Side-chain variants of a minibinder against kinesin light chain

This site asks a binder to cover nonpolar side chains on a helical surface while accommodating the asparagines, serines and glutamate that lie among them. Burying nonpolar surface is generally favorable, but polar groups cut off from water need new partners. The target is a kinesin light chain from the fungal group Leotiomyceta, possibly a single domain of it.

Target sequence: MANLASTFWNQERWKEAEDLQVQVMETRKRVLGQEHPDTLTSMNNLALTWKGLGRDKEALKLMEECVLSLTRIIGTNHPNTLSSRAILLEWKIHEPEIDP

Starting binder, 68 residues: YRRKLRLVKKFFLEALEEIMAYAKKHGQKGVFDLAESAFNKIKASPPEYAFALFFSFNREFFAKYPNQ

Predicted starting complex, target first:
């Protein structure tokens, strides 16, 4: 019960998180490279934030990029890959079957 | 619609089982414990909460174990 109410209440905090996360991700991509573990963490976190803000297309694109990089670098069976891939697949399932 | 939600719950539980199996194989107790906690929470919850619970797990997991 509390989790549902806090989800709606947290939209302002998602926006604050978004601004910082975009800056962090872009800096890490430039300084550390797109394949660096810290960069991939930033990409995953921003994708989740964008999904929370209702920015579904942007969230999906960024998570796809993140999962592709994770798969290439640490493999499909790694916990980071499994976790993020499960989310990505759930997001894709909702798009084609729920549209009126 | 409810069938789709039950399938999503099952899907996330299976992903967590794979994460637990990986963590056990590689001696990663912290990863195993976090995944097991999420598994138990999702299993005990109605299907409509599965995504929110798994989302929270993913966010916490990356904070604690970024690309270990």
């Amino acid at each position: 019960m509390a989790n549902l109410a806090s989800t709606f209440w947290n939209q302002e905090r998602w926006k604050e998180a978004e601004d910082l996360q975009v800056q962090v991700m872009e800096t890490r991509k430039r300084v550390l490279g797109q394949e660096h573990p810290d960069t991939l963490t930033s990409m995953n976190n921003l994708a989740l934030t964008w999904k929370g803000l209702g920015r579904d297309k942007e969230a999906l694109k960024l998570m796809e990029e993140c999962v592709l990089s994770l798969t290439r670098i640490i493999g499909t069976n790694h916990p980071n890959t499994l976790s993020s891939r499960a989310i990505l697949l759930e997001w894709k399932i909702h798009e084609p079957e729920i549209d009126p | 619609y409810r069938r789709k939600l039950r399938l999503v719950k099952k899907f996330f539980l299976e992903a967590l089982e794979e994460i637990m199996a990986y963590a056990k194989k590689h001696g990663q107790k912290g990863v195993f414990d976090l995944a097991e906690s999420a598994f138990n929470k999702i299993k005990a919850s109605p299907p409509e909460y599965a995504f929110a619970l798994f989302f929270s797990f993913n966010r916490e997991f990356f904070a604690k174990y970024p690309n270990q």

All structures and changes in binding here are computed by a model, and none is measured.

The binder meets the target mainly through its first and third helices. The first lies along the target from Asn77 to Glu90, and the third covers part of that stretch while also reaching the target's Thr41, Asn44 and Leu48. Each round edits the current lead, meaning the best design so far, and is compared with it.

Round 1 puts glycine in place of Ala15, a first-helix residue that only grazes the target's Ala86. Predicted affinity is lower, and alanine stays. The variant has no reliable modelled position on the target. Glycine's flexibility probably destabilizes the helix, which may matter more than the marginal contact.

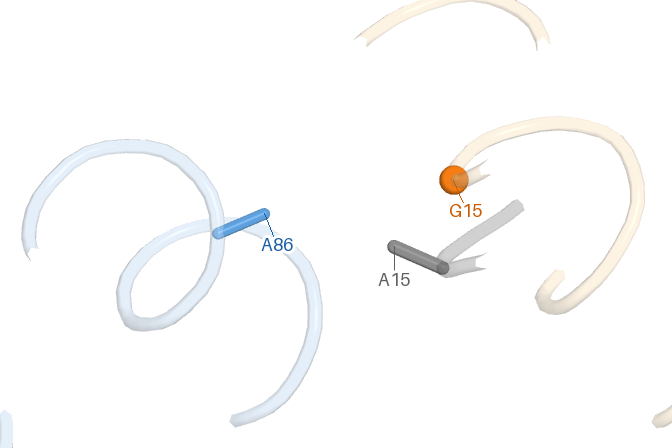
Glycine in place of Ala15 near the target's Ala86, with the old side chain gray, the new residue orange and the target's residues blue. Each close-up shows one of several predicted models, with close polar atoms joined by dashes; only those that persist from model to model count as bonds in the text.

Round 2 tries phenylalanine in place of Tyr65, which sits in the loop after the third helix and brushes the target's Asn80. The score is essentially unchanged, and the edit is not kept. Phenylalanine makes the same faint contact, suggesting that the hydroxyl contributes little.

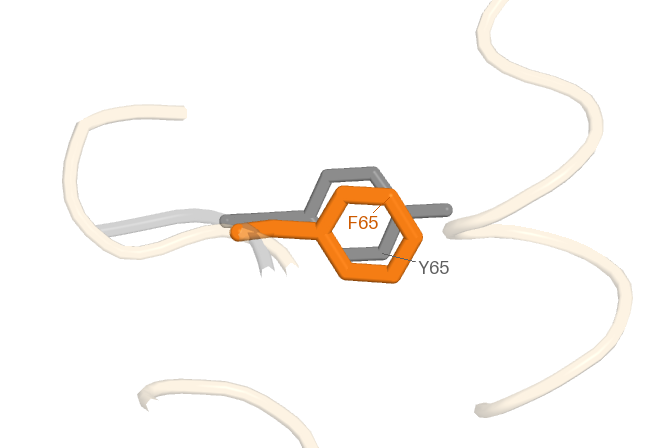
Phenylalanine in place of Tyr65, with no target residue near enough to draw.

Round 3 combines isoleucine in place of Phe11 with aspartate in place of Phe62. On the first helix, Phe11 rests against the target's Ala86 and Leu89; on the third, Phe62 covers the target's Thr41, Asn44 and Asn80. The pair underperforms in silico and is dropped. No dependable complex is predicted. Burying a carboxylate where a ring used to be is plausibly costly, but the effects of the two edits cannot be separated.

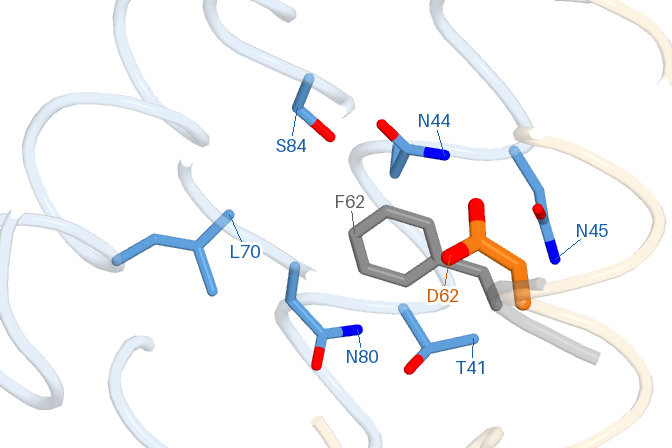
Aspartate in place of Phe62, overlaid on the current lead's pose, with the target's Thr41, Asn44 and Asn80.

Round 4 places valine in place of Phe12, whose ring extends from the first helix to the target's Ala86 and Glu90. The result is a predicted loss, so phenylalanine remains. The model cannot place this variant with confidence. Valine is shorter and less suited to a helix, and this version of the binder may depend on the ring's reach.

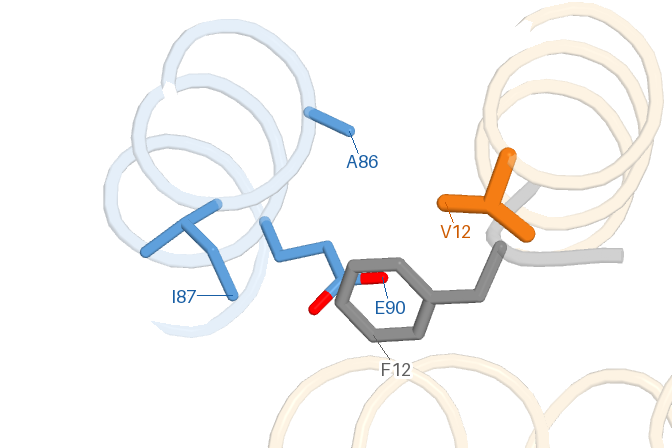
Valine in place of Phe12, beside the target's Ala86, Ile87 and Glu90.

Round 5 tests histidine in place of Phe62, the ring over the target's Thr41, Asn44 and Asn80. The variant is inferior by the score and is set aside. Its binding geometry is uncertain. Histidine is aromatic but smaller and more polar, so a ring alone seems insufficient here.

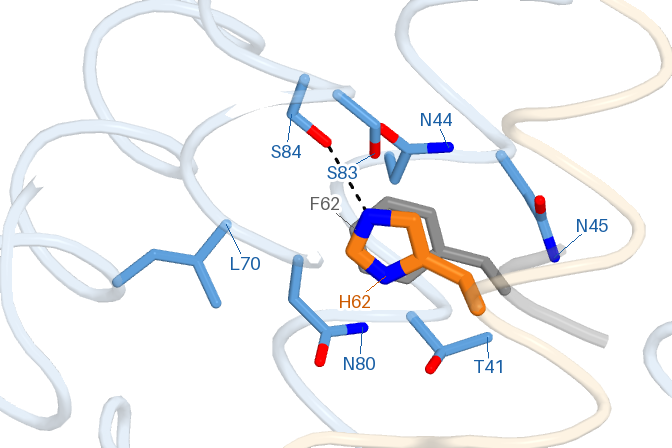
Histidine in place of Phe62, with nearby target residues including Thr41, Asn44 and Asn80.

Round 6 makes two first-helix edits, glutamine in place of Phe11 and threonine in place of Ile19. Phe11 touches the target's Ala86 and Leu89, while Ile19 nestles against the target's Pro79, Leu82 and Ser83. Predicted affinity falls, and neither edit is retained. No convincing bound arrangement emerges. Both edits put smaller, polar groups against largely nonpolar surface, and either or both could be responsible.

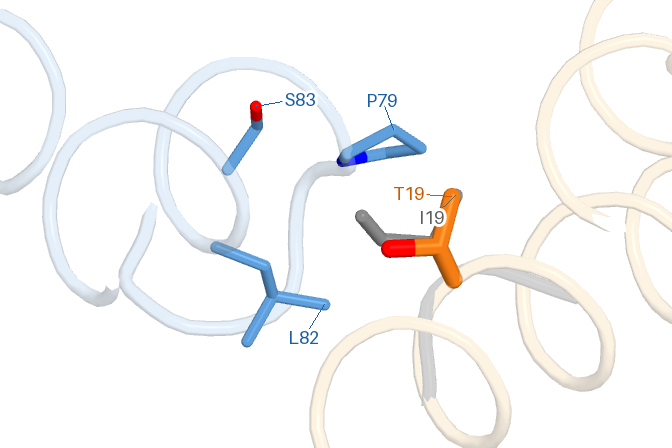
Threonine in place of Ile19, overlaid on the current lead's pose, with the target's Pro79, Leu82 and Ser83.

Round 7 puts threonine in place of Phe62, again changing the contact with the target's Thr41, Asn44 and Asn80. This variant underperforms in silico and is discarded. There is no trustworthy structure to inspect, but threonine is probably too short to fill the space left by the ring.

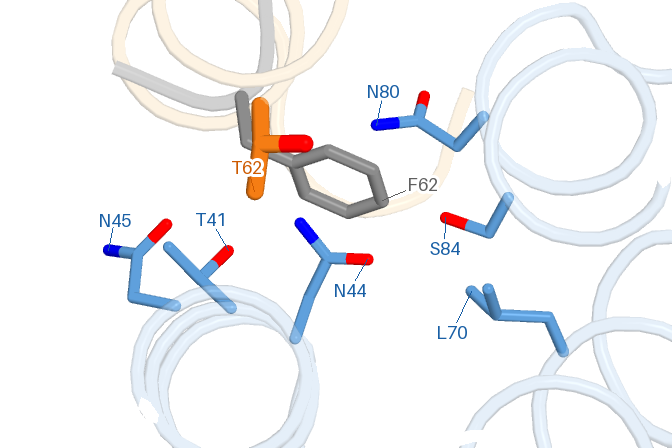
Threonine in place of Phe62, overlaid on the current lead's pose, near the target's Thr41, Asn44 and Asn80.

Round 8 tries tryptophan in place of Phe62, facing the same threonine and asparagines of the target. Predicted affinity is about level, and the current lead keeps phenylalanine. Tryptophan preserves those contacts, reaches the target's Leu40 and Leu70, and forms a hydrogen bond to its Ser84. A large, mostly nonpolar ring appears to suit this spot, although the added contacts bring no clear advantage.

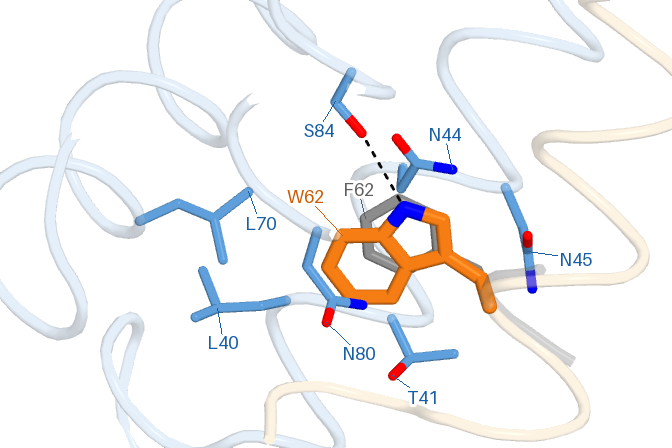
Tryptophan in place of Phe62, among the target's Leu40, Thr41, Asn44, Leu70, Asn80 and Ser84.

Round 9 offers glutamine in place of Phe62 to the target's Thr41, Asn44 and Asn80. A predicted loss follows, and the edit is dropped. The model finds no secure placement. An amide might seem a natural partner for these polar residues, but the series suggests that broad nonpolar coverage matters more.

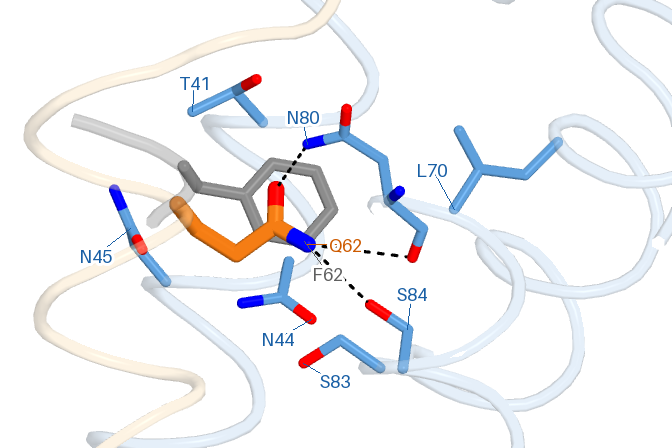
Glutamine in place of Phe62, with the target's Thr41, Asn44, Asn80 and Ser84.

Round 10 puts leucine in place of Phe61, a third-helix residue lying against the target's Pro79 and Asn80. Predicted affinity is far higher, and this variant becomes the current lead. Leucine touches the same residues, and the binder's Phe57 now meets the target's Ser83. The smaller side chain may let the helix settle more comfortably, though the contacts alone do not explain so large a change.

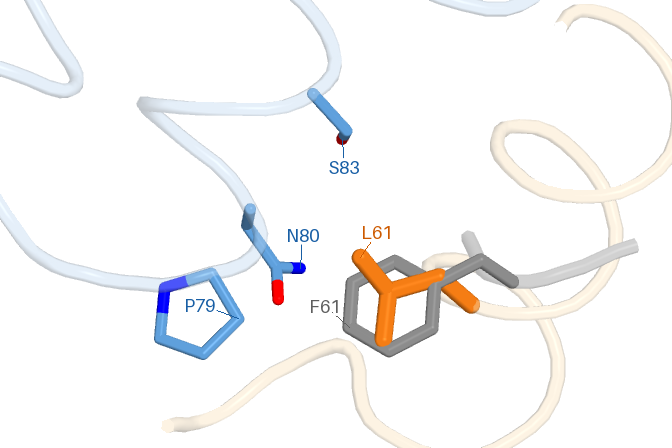
Leucine in place of Phe61, beside the target's Pro79, Asn80 and Ser83.

Round 11 tests phenylalanine in place of Ile19, which contacts the target's Pro79, Leu82 and Ser83. The variant is far inferior by the score, so isoleucine stays. No reliable complex is obtained. Since both side chains are nonpolar, shape is the likely cause: a rigid ring may crowd a space that isoleucine fits.

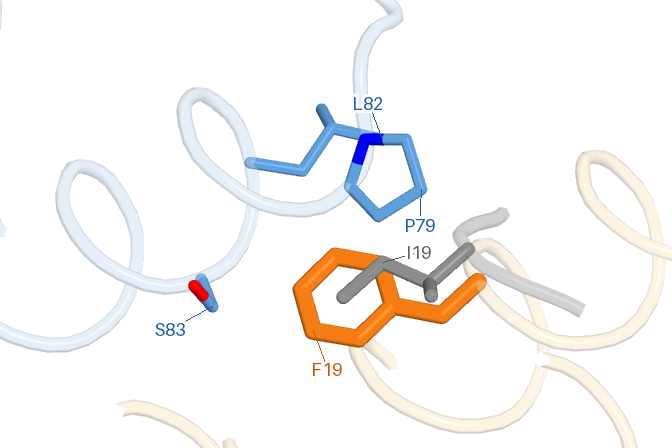
Phenylalanine in place of Ile19, with the target's Pro79, Leu82 and Ser83.

Round 12 edits the third helix twice, with serine in place of Phe51 and tyrosine in place of Phe55. In the current lead, Phe51 leans on the target's Glu90 and Trp91, and Phe55 on the target's Leu48, Lys51, Ile87 and Trp91. The pair outperforms the current lead in silico, and both edits are carried forward.

Ser51 forms a hydrogen bond to the target's Glu90. Tyr55 stays against the target's Leu48, Ile87 and Trp91, loses its Lys51, and hydrogen-bonds to its Glu90 and Trp91. Elsewhere, the binder's Phe12 gains contact with the target's Ile87, while the binder's Phe57 and Asn67 lose the target's Ser83 and Pro37, respectively. A backbone hydrogen bond between the binder's Gln68 and the target's His78 also disappears. Giving the glutamate hydroxyl partners plausibly explains the predicted gain, but neither edit can be credited alone.

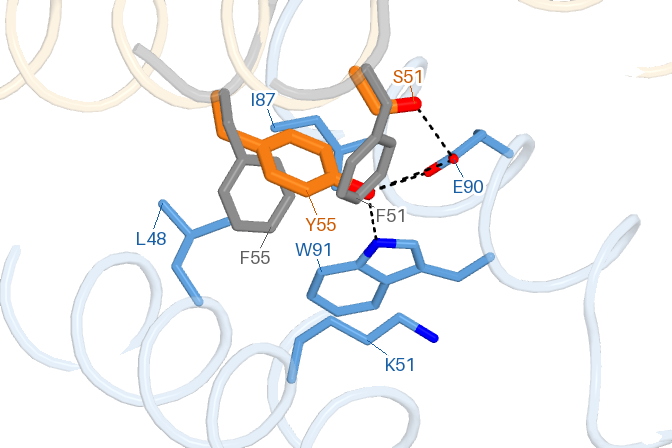
Tyrosine in place of Phe55 and serine in place of Phe51, with the target's Leu48, Lys51, Ile87, Glu90 and Trp91.

Round 13 puts serine in place of Tyr1, at the binder's amino terminus, where tyrosine has no lasting contact with the target. Predicted affinity is higher, and the edit joins the current lead. Serine makes no lasting contact either, so the contacts do not account for the result.

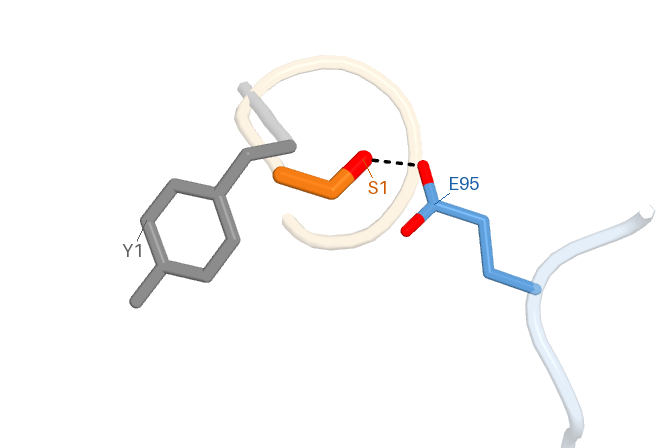
Serine in place of Tyr1, with the target's Glu95.

Round 14 pairs valine in place of Phe12 with glutamine in place of Glu18, both on the first helix. Phe12 now lies against the target's Ala86, Ile87 and Glu90, while Glu18 just skims the target's Leu82. The score holds about steady, and neither edit is adopted. Val12 has no persistent target contact, Gln18 remains marginal, and the binder's Tyr55 gains packing against the target's Glu90. Valine alone gives a predicted loss in round 4, so either the edits adopted since then make the ring less necessary or glutamine compensates; this round cannot distinguish these possibilities.

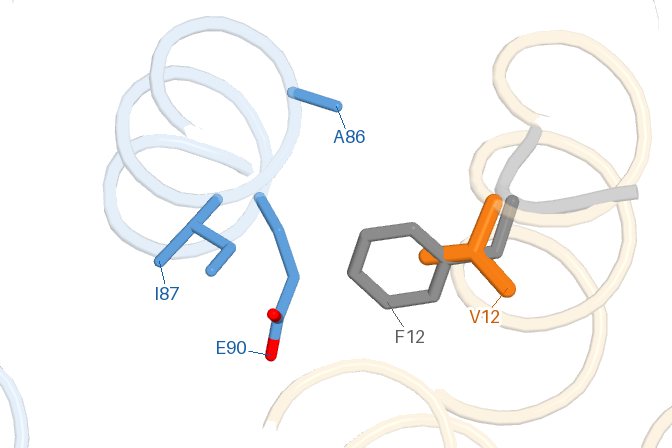
Valine in place of Phe12, shown with the target's Ala86, Ile87 and Glu90.

Round 15 tries glutamate in place of Arg59, a third-helix residue resting on the target's Leu48. There is no appreciable predicted change, and arginine stays. Glutamate touches the same leucine, which suggests that the contact depends on the side chain's carbon atoms more than on its charge.

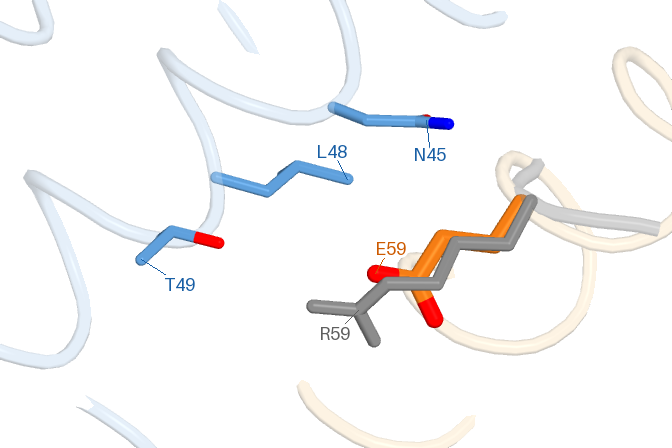
Glutamate in place of Arg59, near the target's Asn45, Leu48 and Thr49.

Round 16 introduces lysine in place of Arg3 and lysine in place of Glu14, two first-helix residues that do not consistently touch the target. The variant performs on a par with the current lead in silico and is not taken up. Neither lysine engages the target steadily, which probably explains why the added positive charge matters little.

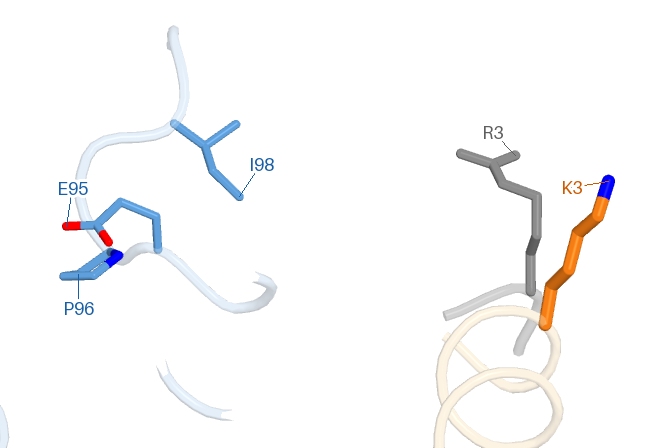
Lysine in place of Arg3, with the target's Glu95, Pro96 and Ile98.

Round 17 puts tyrosine in place of Phe12, the ring against the target's Ala86, Ile87 and Glu90. Predicted affinity is about the same, so phenylalanine remains. Tyrosine keeps these contacts and adds a hydrogen bond to the glutamate. With the binder's Ser51 and Tyr55 already serving that residue, another bond may only repay the cost of taking a hydroxyl out of water.

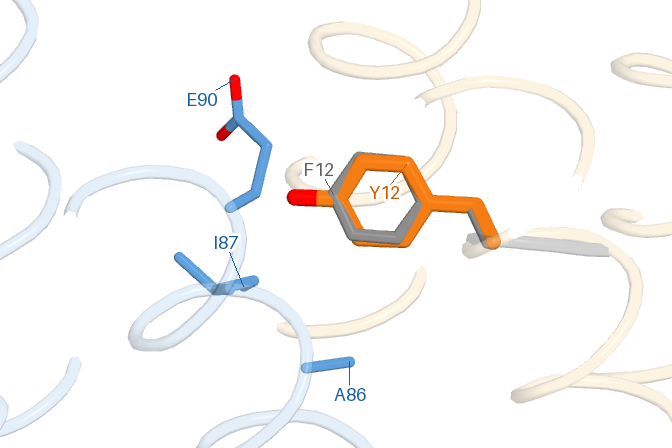
Tyrosine in place of Phe12, beside the target's Ala86, Ile87 and Glu90.

The best design overall is the one from round 13, with serine in place of Tyr1, serine in place of Phe51, tyrosine in place of Phe55 and leucine in place of Phe61. Its predicted affinity is far higher than that of the starting binder, and its interface is modelled with confidence.

Final sequence: SRRKLRLVKKFFLEALEEIMAYAKKHGQKGVFDLAESAFNKIKASPPEYASALFYSFNRELFAKYPNQ

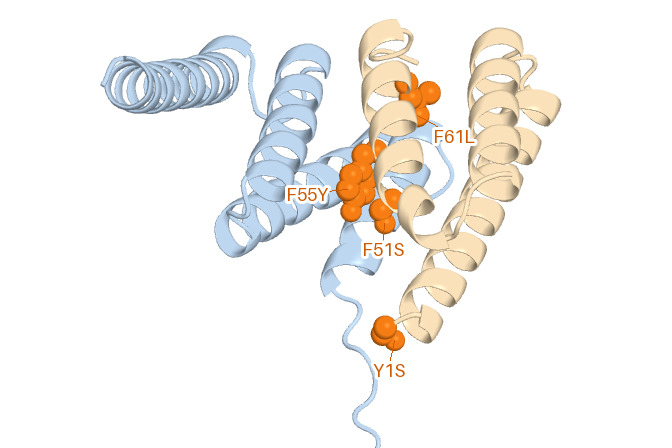
The whole final complex, with the target pale blue, the binder pale orange and the side chains that differ from the start as orange spheres.

The predictions favor a binder that covers the target from Pro79 to Leu89 with nonpolar side chains of suitable size. Around the target's Pro79 they prefer aliphatic residues, with the binder's Ile19 and Leu61 each far ahead of phenylalanine. Binder position 62 calls for a large ring, phenylalanine or tryptophan, over the target's Thr41, Asn44 and Asn80. Near the target's Glu90 and Trp91, the favored combination is the binder's Ser51 and Tyr55, which supplies hydrogen bonds while keeping a ring on the target's Leu48 and Ile87.

The binder's Phe11 and Phe12 cover the target's Ala86, and tyrosine serves about equally at position 12. Its Val8, Tyr22, Val31 and Phe54 add packing, and its Asn58 hydrogen-bonds to the target's Asn44, Ser83 and Ser84, though no edit tests these residues. Serine is favored at binder position 1 for no evident reason at the interface, and the charge reversals tried at positions 14 and 59 make little difference.

On the binder, the predictions argue against glycine at position 15, phenylalanine at 19 or 61, and smaller polar residues at 62. Valine at 12 is a risk that depends on the rest of the sequence. Replacing Phe11 or putting threonine at 19 also warrants caution, although that evidence comes only from paired edits.